Shaping a minibinder against sulfopyruvate decarboxylase subunit alpha

How does a small protein grip a mostly helical surface where nonpolar side chains lie among amides, hydroxyls and acids? Covering nonpolar atoms releases water, but burying polar groups without a partner costs energy. This site on sulfopyruvate decarboxylase subunit alpha from Streptomyces poses that problem for a 77-residue minibinder.

Target sequence: MTDIASVLTTWCPDLCVATPCGVLAPLLGRLQEHHSGFRYVHREDNAVALAVGTALAGGRGAVLMQNSGFGQSVNVLASLVEPFDVPLGLVVSMRGTGVDGTRENRGMGRVTIPVLEHLGLPWRMLGGDDQHSAVTWFETMLADRAGPAVLLVPPESFGWSAAQ

Starting binder: GREEELKDKAIEFFARIIADDSGKDEEEVKKLLKAIAENPDDDDDKEYFAKLFGDYYFGVSDNALIAFKSFLELLSR

This is the structural model for those sequences.
């Protein structure tokens, strides 16, 4: 399996920012150890704005967040990313889906993909049925600076489980 | 040069977005962005922003300003 941390370190060297997320924690830990530009930020929409500026200067950046943060970022994605095909990577954990029955996450679990579709943002789910892996697709989009690319991460992808 | 042309294009791009979103005068927004580009780390830019937009502004204009500062940071590398 292609290592997402290695993909981001190779193809997004100029910016790699995240908000904390339990589902993504193993990946965030690897990025903190291996990506010299990795850092946490306070707000997801501001993280997206940082990646927009990086891209417009010709750089390569990525943002990692929970799908609640994706919901908070809809405005900046609709206004500053999609209309201009801004090349950036977005890694979004899918709280409220699959093994994650957490009640307060159900709403974003239901609406994340429909919102991505309405925004016109291309996405792939990690561990989907495609003959090509979602990670290979994501790496290609980043390497080519082809536009915005969203990698969705199911709750169980890195060993996360609900308490008890 | 080429860097100055990129900065000018970015100023035009972000100033139009910010002015349209906020209802502020586009030329005043350009003045702000030019001042930021001249001294990206100057605390006076924060005060100038407050004068133009007030302390409570949110939305796309705030995201556009963050994007512009990130653009300047990378361009200077």
């Amino acid at each position: 399996m292609t290592d997402i941390a290695s993909v981001l370190t190779t193809w997004c060297p100029d910016l790699c920012v995240a908000t904390p997320c339990g589902v993504l924690a193993p990946l965030l830990g690897r990025l903190q150890e291996h990506h010299s530009g990795f850092r946490y930020v306070h707000r997801e929409d501001n993280a997206v704005a940082l990646a927009v500026g990086t891209a417009l200067a010709g750089g390569r950046g990525a943002v990692l967040m929970q799908n609640s943060g994706f919901g908070q970022s809809v405005n900046v994605l609709a206004s500053l990313v999609e209309p201009f095909d801004v090349p950036l990577g977005l890694v979004v954990s899918m709280r409220g889906t699959g093994v994650d029955g957490t009640r307060e996450n159900r709403g974003m679990g239901r609406v994340t993909i429909p919102v991505l579709e309405h925004l016109g943002l291309p996405w792939r789910m990690l561990g989907g049925d495609d003959q090509h892996s979602a990670v290979t697709w994501f790496e290609t989009m980043l390497a080519d600076r082809a536009g915005p690319a969203v990698l969705l991460v199911p709750p169980e992808s890195f060993g996360w489980s609900a308490a008890q | 040069g080429r860097e100055e042309e990129l900065k000018d294009k970015a100023i035009e791009f972000f100033a139009r977005i910010i002015a349209d979103d906020s209802g502020k005068d586009e030329e005043e927004v350009k003045k702000l962005l030019k001042a930021i580009a001249e001294n990206p780390d100057d605390d006076d830019d924060k005060e100038y922003f407050a004068k133009l937009f007030g302390d409570y502004y949110f939305g796309v204009s705030d995201n556009a300003l963050i994007a512009f500062k990130s653009f300047l940071e990378l361009l200077s590398r």

Every structure and binding effect described here is computed, not measured. The binder meets the target mainly through its helices 1 and 4. Each step mutates the parent, meaning the best binder so far, and is compared with it.

Step 1. What does F14->Y + V60->S do? Binder F14, in helix 1, rests on target L56, while V60, in helix 4, touches target S79 and L80.

Prediction: The variant ranks far worse, and no reliable binding pose emerges. Both mutations bring hydroxyls to largely nonpolar contacts, a plausible cost, though their effects cannot be separated.

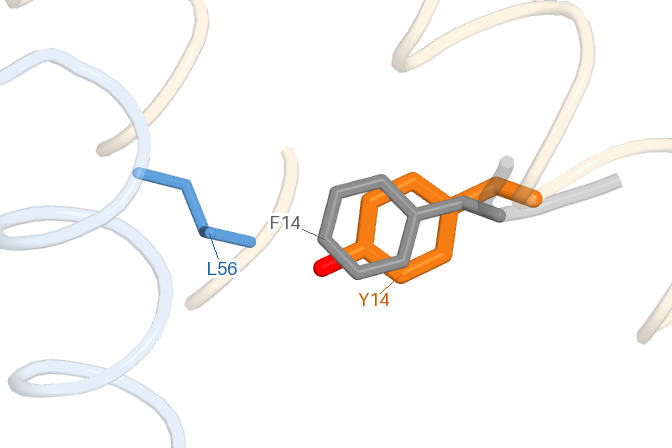
F14->Y laid onto the parent's pose near target L56, with the old side chain gray, the new one orange and target residues blue. Throughout, dashed lines are the polar contacts of just the one model drawn; the text goes by what most predictions agree on, which may be fewer bonds.

Step 2. Binder I17, in helix 1, touches target L80 and F84, and F71, in helix 4, covers target G53, L56 and A57. How does I17->Q + F71->S fare?

Prediction: Predicted affinity falls, and the binder's placement becomes uncertain. An amide and a small hydroxyl side chain probably cover these nonpolar patches poorly.

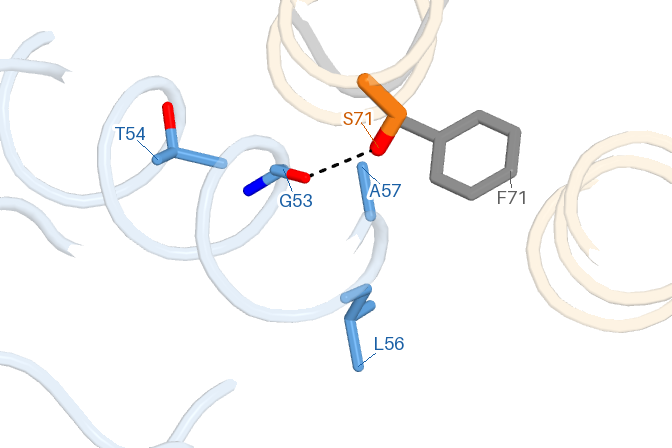
F71->S beside target G53, T54, L56 and A57.

Step 3. What follows from F14->Y + L74->D + R77->E? F14 touches target L56, L74 in helix 4 meets target D14, T54 and A57, and the terminal R77 forms a salt bridge with target D14.

Prediction: The calculation strongly disfavors it and finds no dependable pose. Two new acids near target D14 may be repelled, although F14->Y could also contribute.

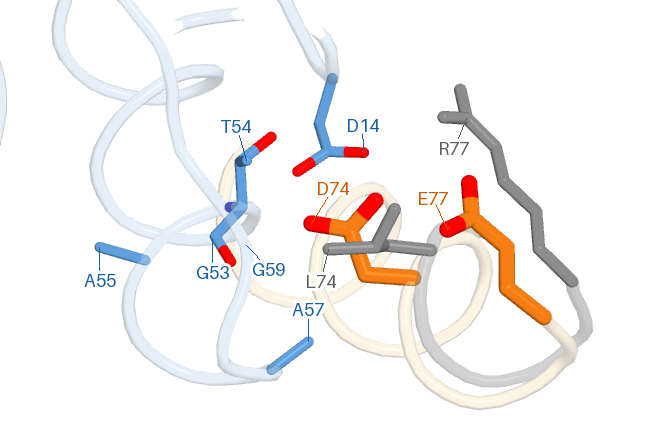
L74->D + R77->E on the parent's pose, near target D14, T54 and A57.

Step 4. Binder A67, in helix 4, sits against target A49 and V52. What happens with A67->Y?

Prediction: Predicted affinity falls sharply, with no convincing pose. A space that suits a methyl group probably cannot hold an aromatic ring.

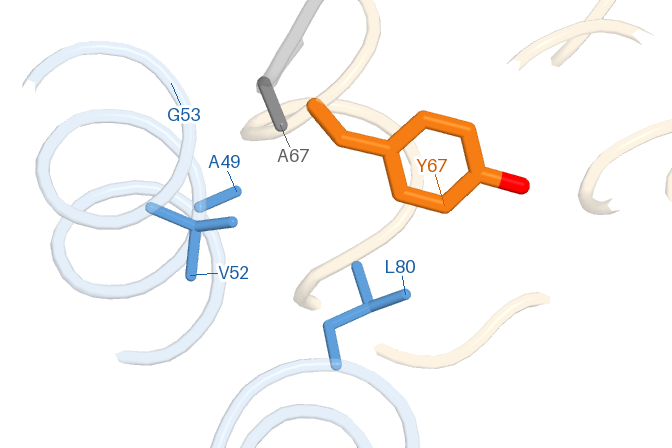
A67->Y on the parent's pose, among target A49, V52, G53 and L80.

Step 5. What does V60->I do, where the binder's valine touches target S79 and L80?

Prediction: It ranks better and becomes the parent. I60 keeps both contacts and also reaches target N75 and V76, while binder N63 gains a hydrogen bond to target N46. The extra carbon likely fills spare room.

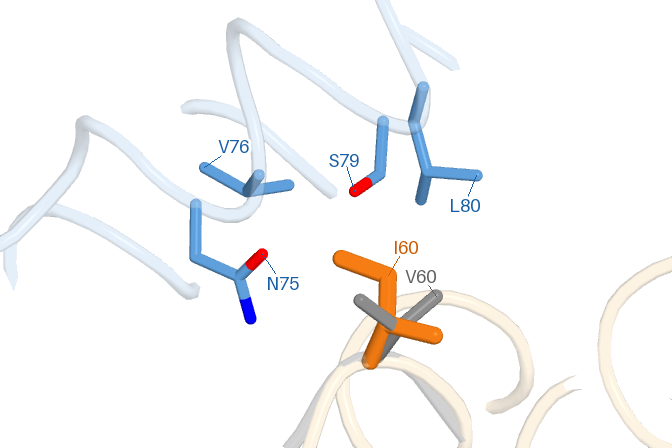
V60->I with target N75, V76, S79 and L80.

Step 6. In this parent, binder R77 hydrogen-bonds to the backbone of target D14. How does R77->P compare?

Prediction: It underperforms in silico. Proline makes no lasting target contact, presumably because it lacks arginine's reach and hydrogen-bond donors.

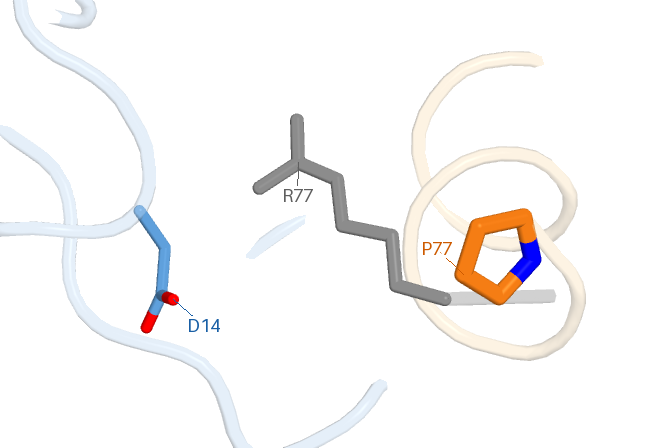
R77->P near target D14.

Step 7. What about F14->L + A64->D + I66->V? F14 meets target L56; in helix 4, A64 grazes target L80, and I66 lies against target N46, A49 and L50.

Prediction: The design ranks far worse and cannot be placed reliably. A charge beside target L80 may be costly, as may shrinking two nonpolar side chains.

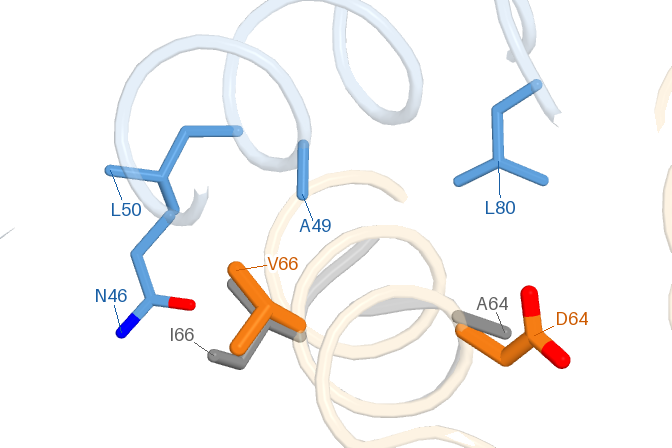
A64->D + I66->V with target N46, A49, L50 and L80.

Step 8. Binder F13, in helix 1, leans on target L56 and F84. What is the effect of F13->Y?

Prediction: Predicted affinity falls. Y13 keeps both partners, but binder I17 loses contact with target F84. Accommodating the hydroxyl may disturb the neighboring packing.

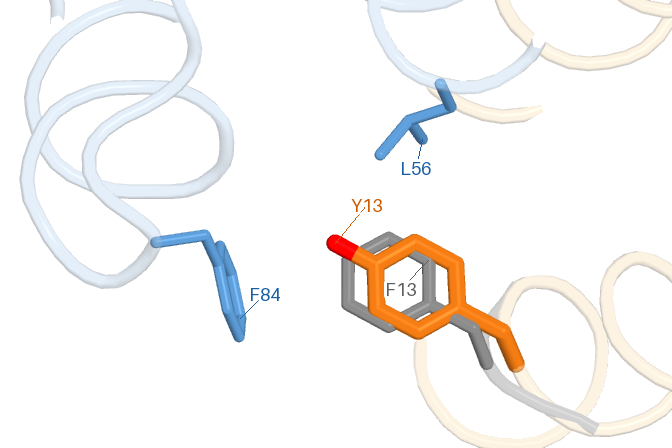
F13->Y beside target L56 and F84.

Step 9. How does I60->M + L74->V fare? I60 touches target N75, V76, S79 and L80, and L74 touches target D14, T54 and A57.

Prediction: It ranks worse. M60 has no stable contact, V74 loses target D14, and the binder shifts. F13 leaves target L56, and I17 leaves target L80 and F84. New contacts from binder R2, L6 and A10 to target R145, P87 and L56, respectively, apparently do not compensate.

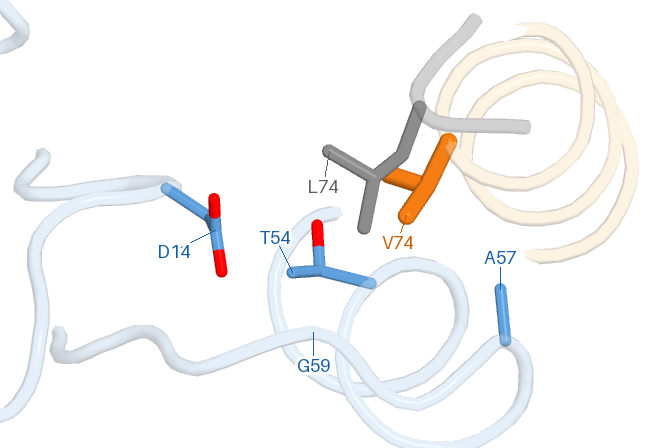
L74->V with target D14, T54, A57 and G59.

Step 10. What comes of D20->N + N63->L + F71->Y? D20, in helix 1, has no regular target partner. N63, in helix 4, hydrogen-bonds to target N46 and touches V76, while F71 covers target G53, L56 and A57.

Prediction: The calculation favors this variant, making it the parent. L63 trades the hydrogen bond for packing against target D45, N46, A49 and V76. Y71 keeps the same partners, N20 stays uninvolved, and R77 regains its salt bridge to target D14. Broader packing by L63 is a plausible cause, but no mutation is tested alone.

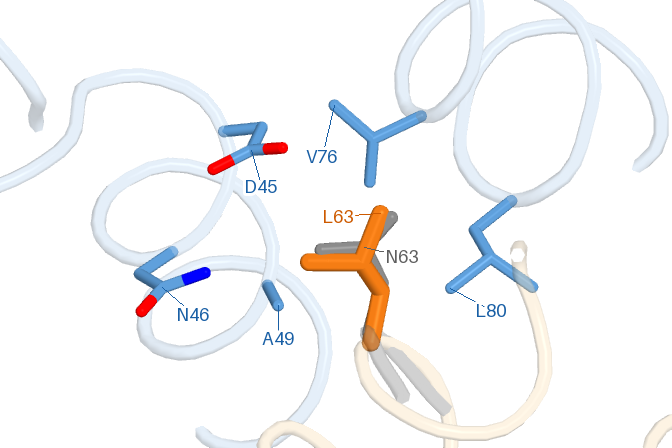
N63->L among target D45, N46, A49, V76 and L80.

Step 11. Binder F13 touches target L56 and F84, and Y71 covers target G53, L56 and A57. What does F13->I + Y71->M do?

Prediction: It underperforms in silico. I13 loses target L56, while M71 retains the ring's partners. Binder L6 and L75 gain contact with target A57, but S70 loses a hydrogen bond to target T54, and R77 releases target D14. The rings may help seat the helices for these polar contacts.

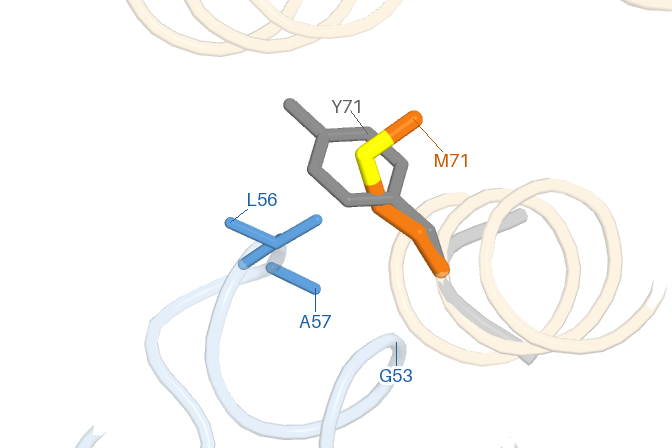
Y71->M against target G53, L56 and A57.

Step 12. What happens with L63->E + L74->T? L63 lies against target D45, N46, A49 and V76, and L74 against target D14, T54 and A57.

Prediction: Predicted affinity falls steeply, leaving no trustworthy pose. Glutamate may be repelled by target D45, and threonine offers less nonpolar reach than leucine.

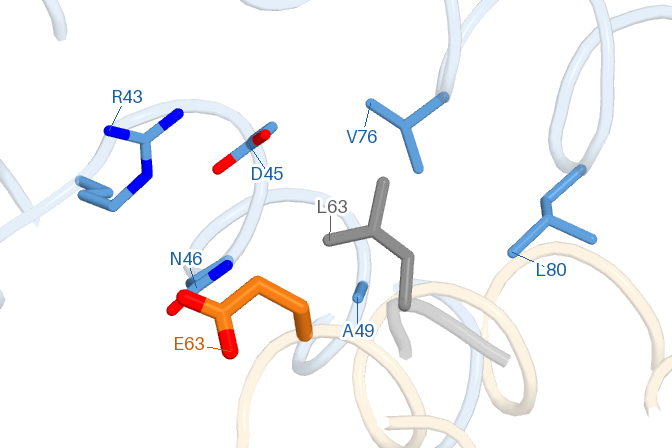
L63->E on the parent's pose, near target R43, D45, N46, A49 and V76.

Step 13. Binder F58 sits in a loop without persistent target contact, while L74 meets target D14, T54 and A57. How does F58->R + L74->M compare?

Prediction: It outperforms the parent in silico and replaces it. M74 keeps those contacts and adds target G59, while R58 stays off the interface. Methionine's longer, flexible chain may explain the gain, though R58 could act indirectly.

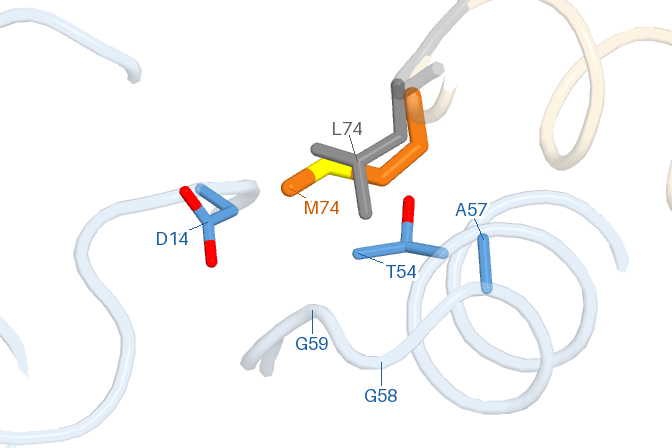
L74->M with target D14, T54, A57, G58 and G59.

Step 14. What does A64->L + I66->P do? A64 only brushes target L80, while I66 touches target N46, A49 and L50.

Prediction: It is strongly disfavored by the calculation, and no clear pose results. Proline probably distorts helix 4, and leucine may crowd target L80.

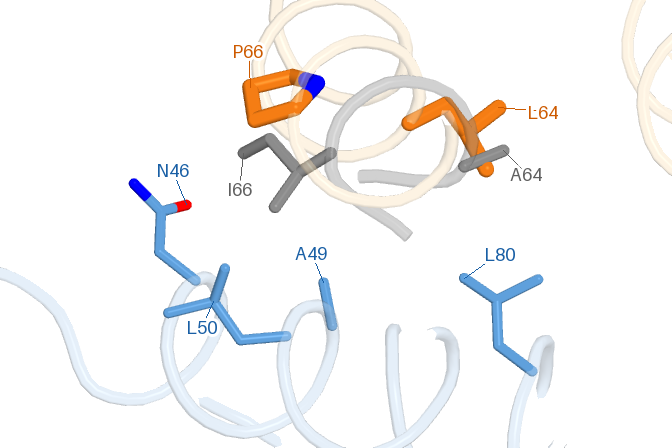
A64->L + I66->P on the parent's pose, near target N46, A49, L50 and L80.

Step 15. How does A10->G + G59->S + M74->E fare? Binder A10 in helix 1 and binder G59 in a loop lack stable target contacts, while M74 touches target D14, T54, A57 and G59.

Prediction: It ranks far worse. E74 keeps those partners but puts a negative charge beside target D14, suggesting repulsion. G10 and S59 gain no contacts, though either could affect the binder's fold.

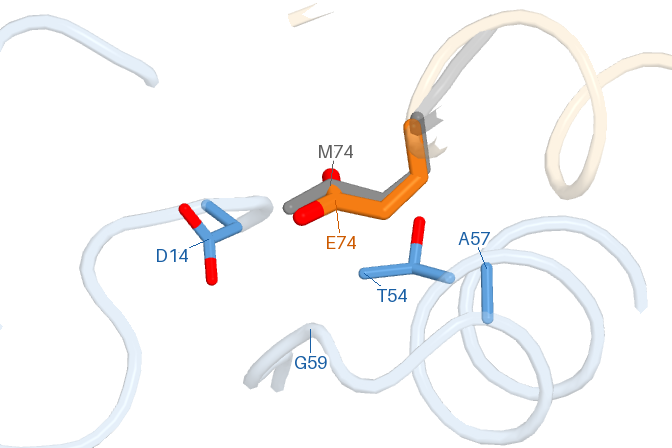
M74->E with target D14, T54, A57 and G59.

The best design comes from step 13 and carries D20->N + F58->R + V60->I + N63->L + F71->Y + L74->M. It ranks far better than the start, and its interface is predicted with confidence.

Final binder: GREEELKDKAIEFFARIIANDSGKDEEEVKKLLKAIAENPDDDDDKEYFAKLFGDYYRGISDLALIAFKSYLEMLSR

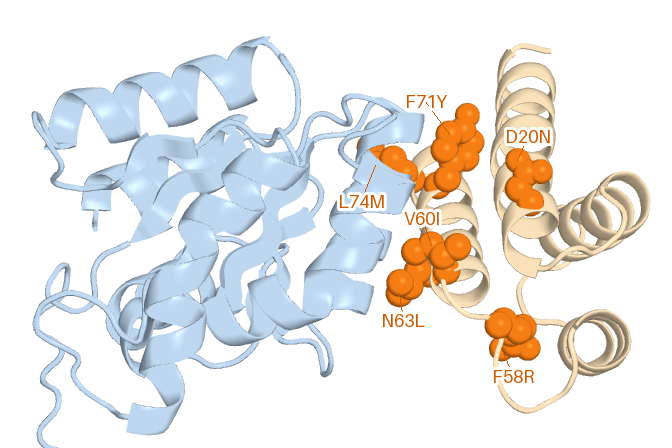
The final complex, with the target pale blue, the binder pale orange and side chains that differ from the start as orange spheres.

The predictions favor a largely nonpolar face on binder helix 4: isoleucine at 60, leucine at 63, isoleucine at 66, a small alanine at 67, an aromatic ring at 71 and methionine at 74. From helix 1, F13, F14 and I17 together cover target L56, L80 and F84. Binder S70 hydrogen-bonds to target T54, and R77 pairs with target D14. Only positions 13, 60, 67 and 77 are tested alone, so the other preferences are less certain.

The predictions disfavor a bulky ring at 67, tyrosine at 13 and proline at 77. They also disfavor combinations that put acids near target D14 or D45, proline within helix 4, or small polar side chains in place of the nonpolar contacts.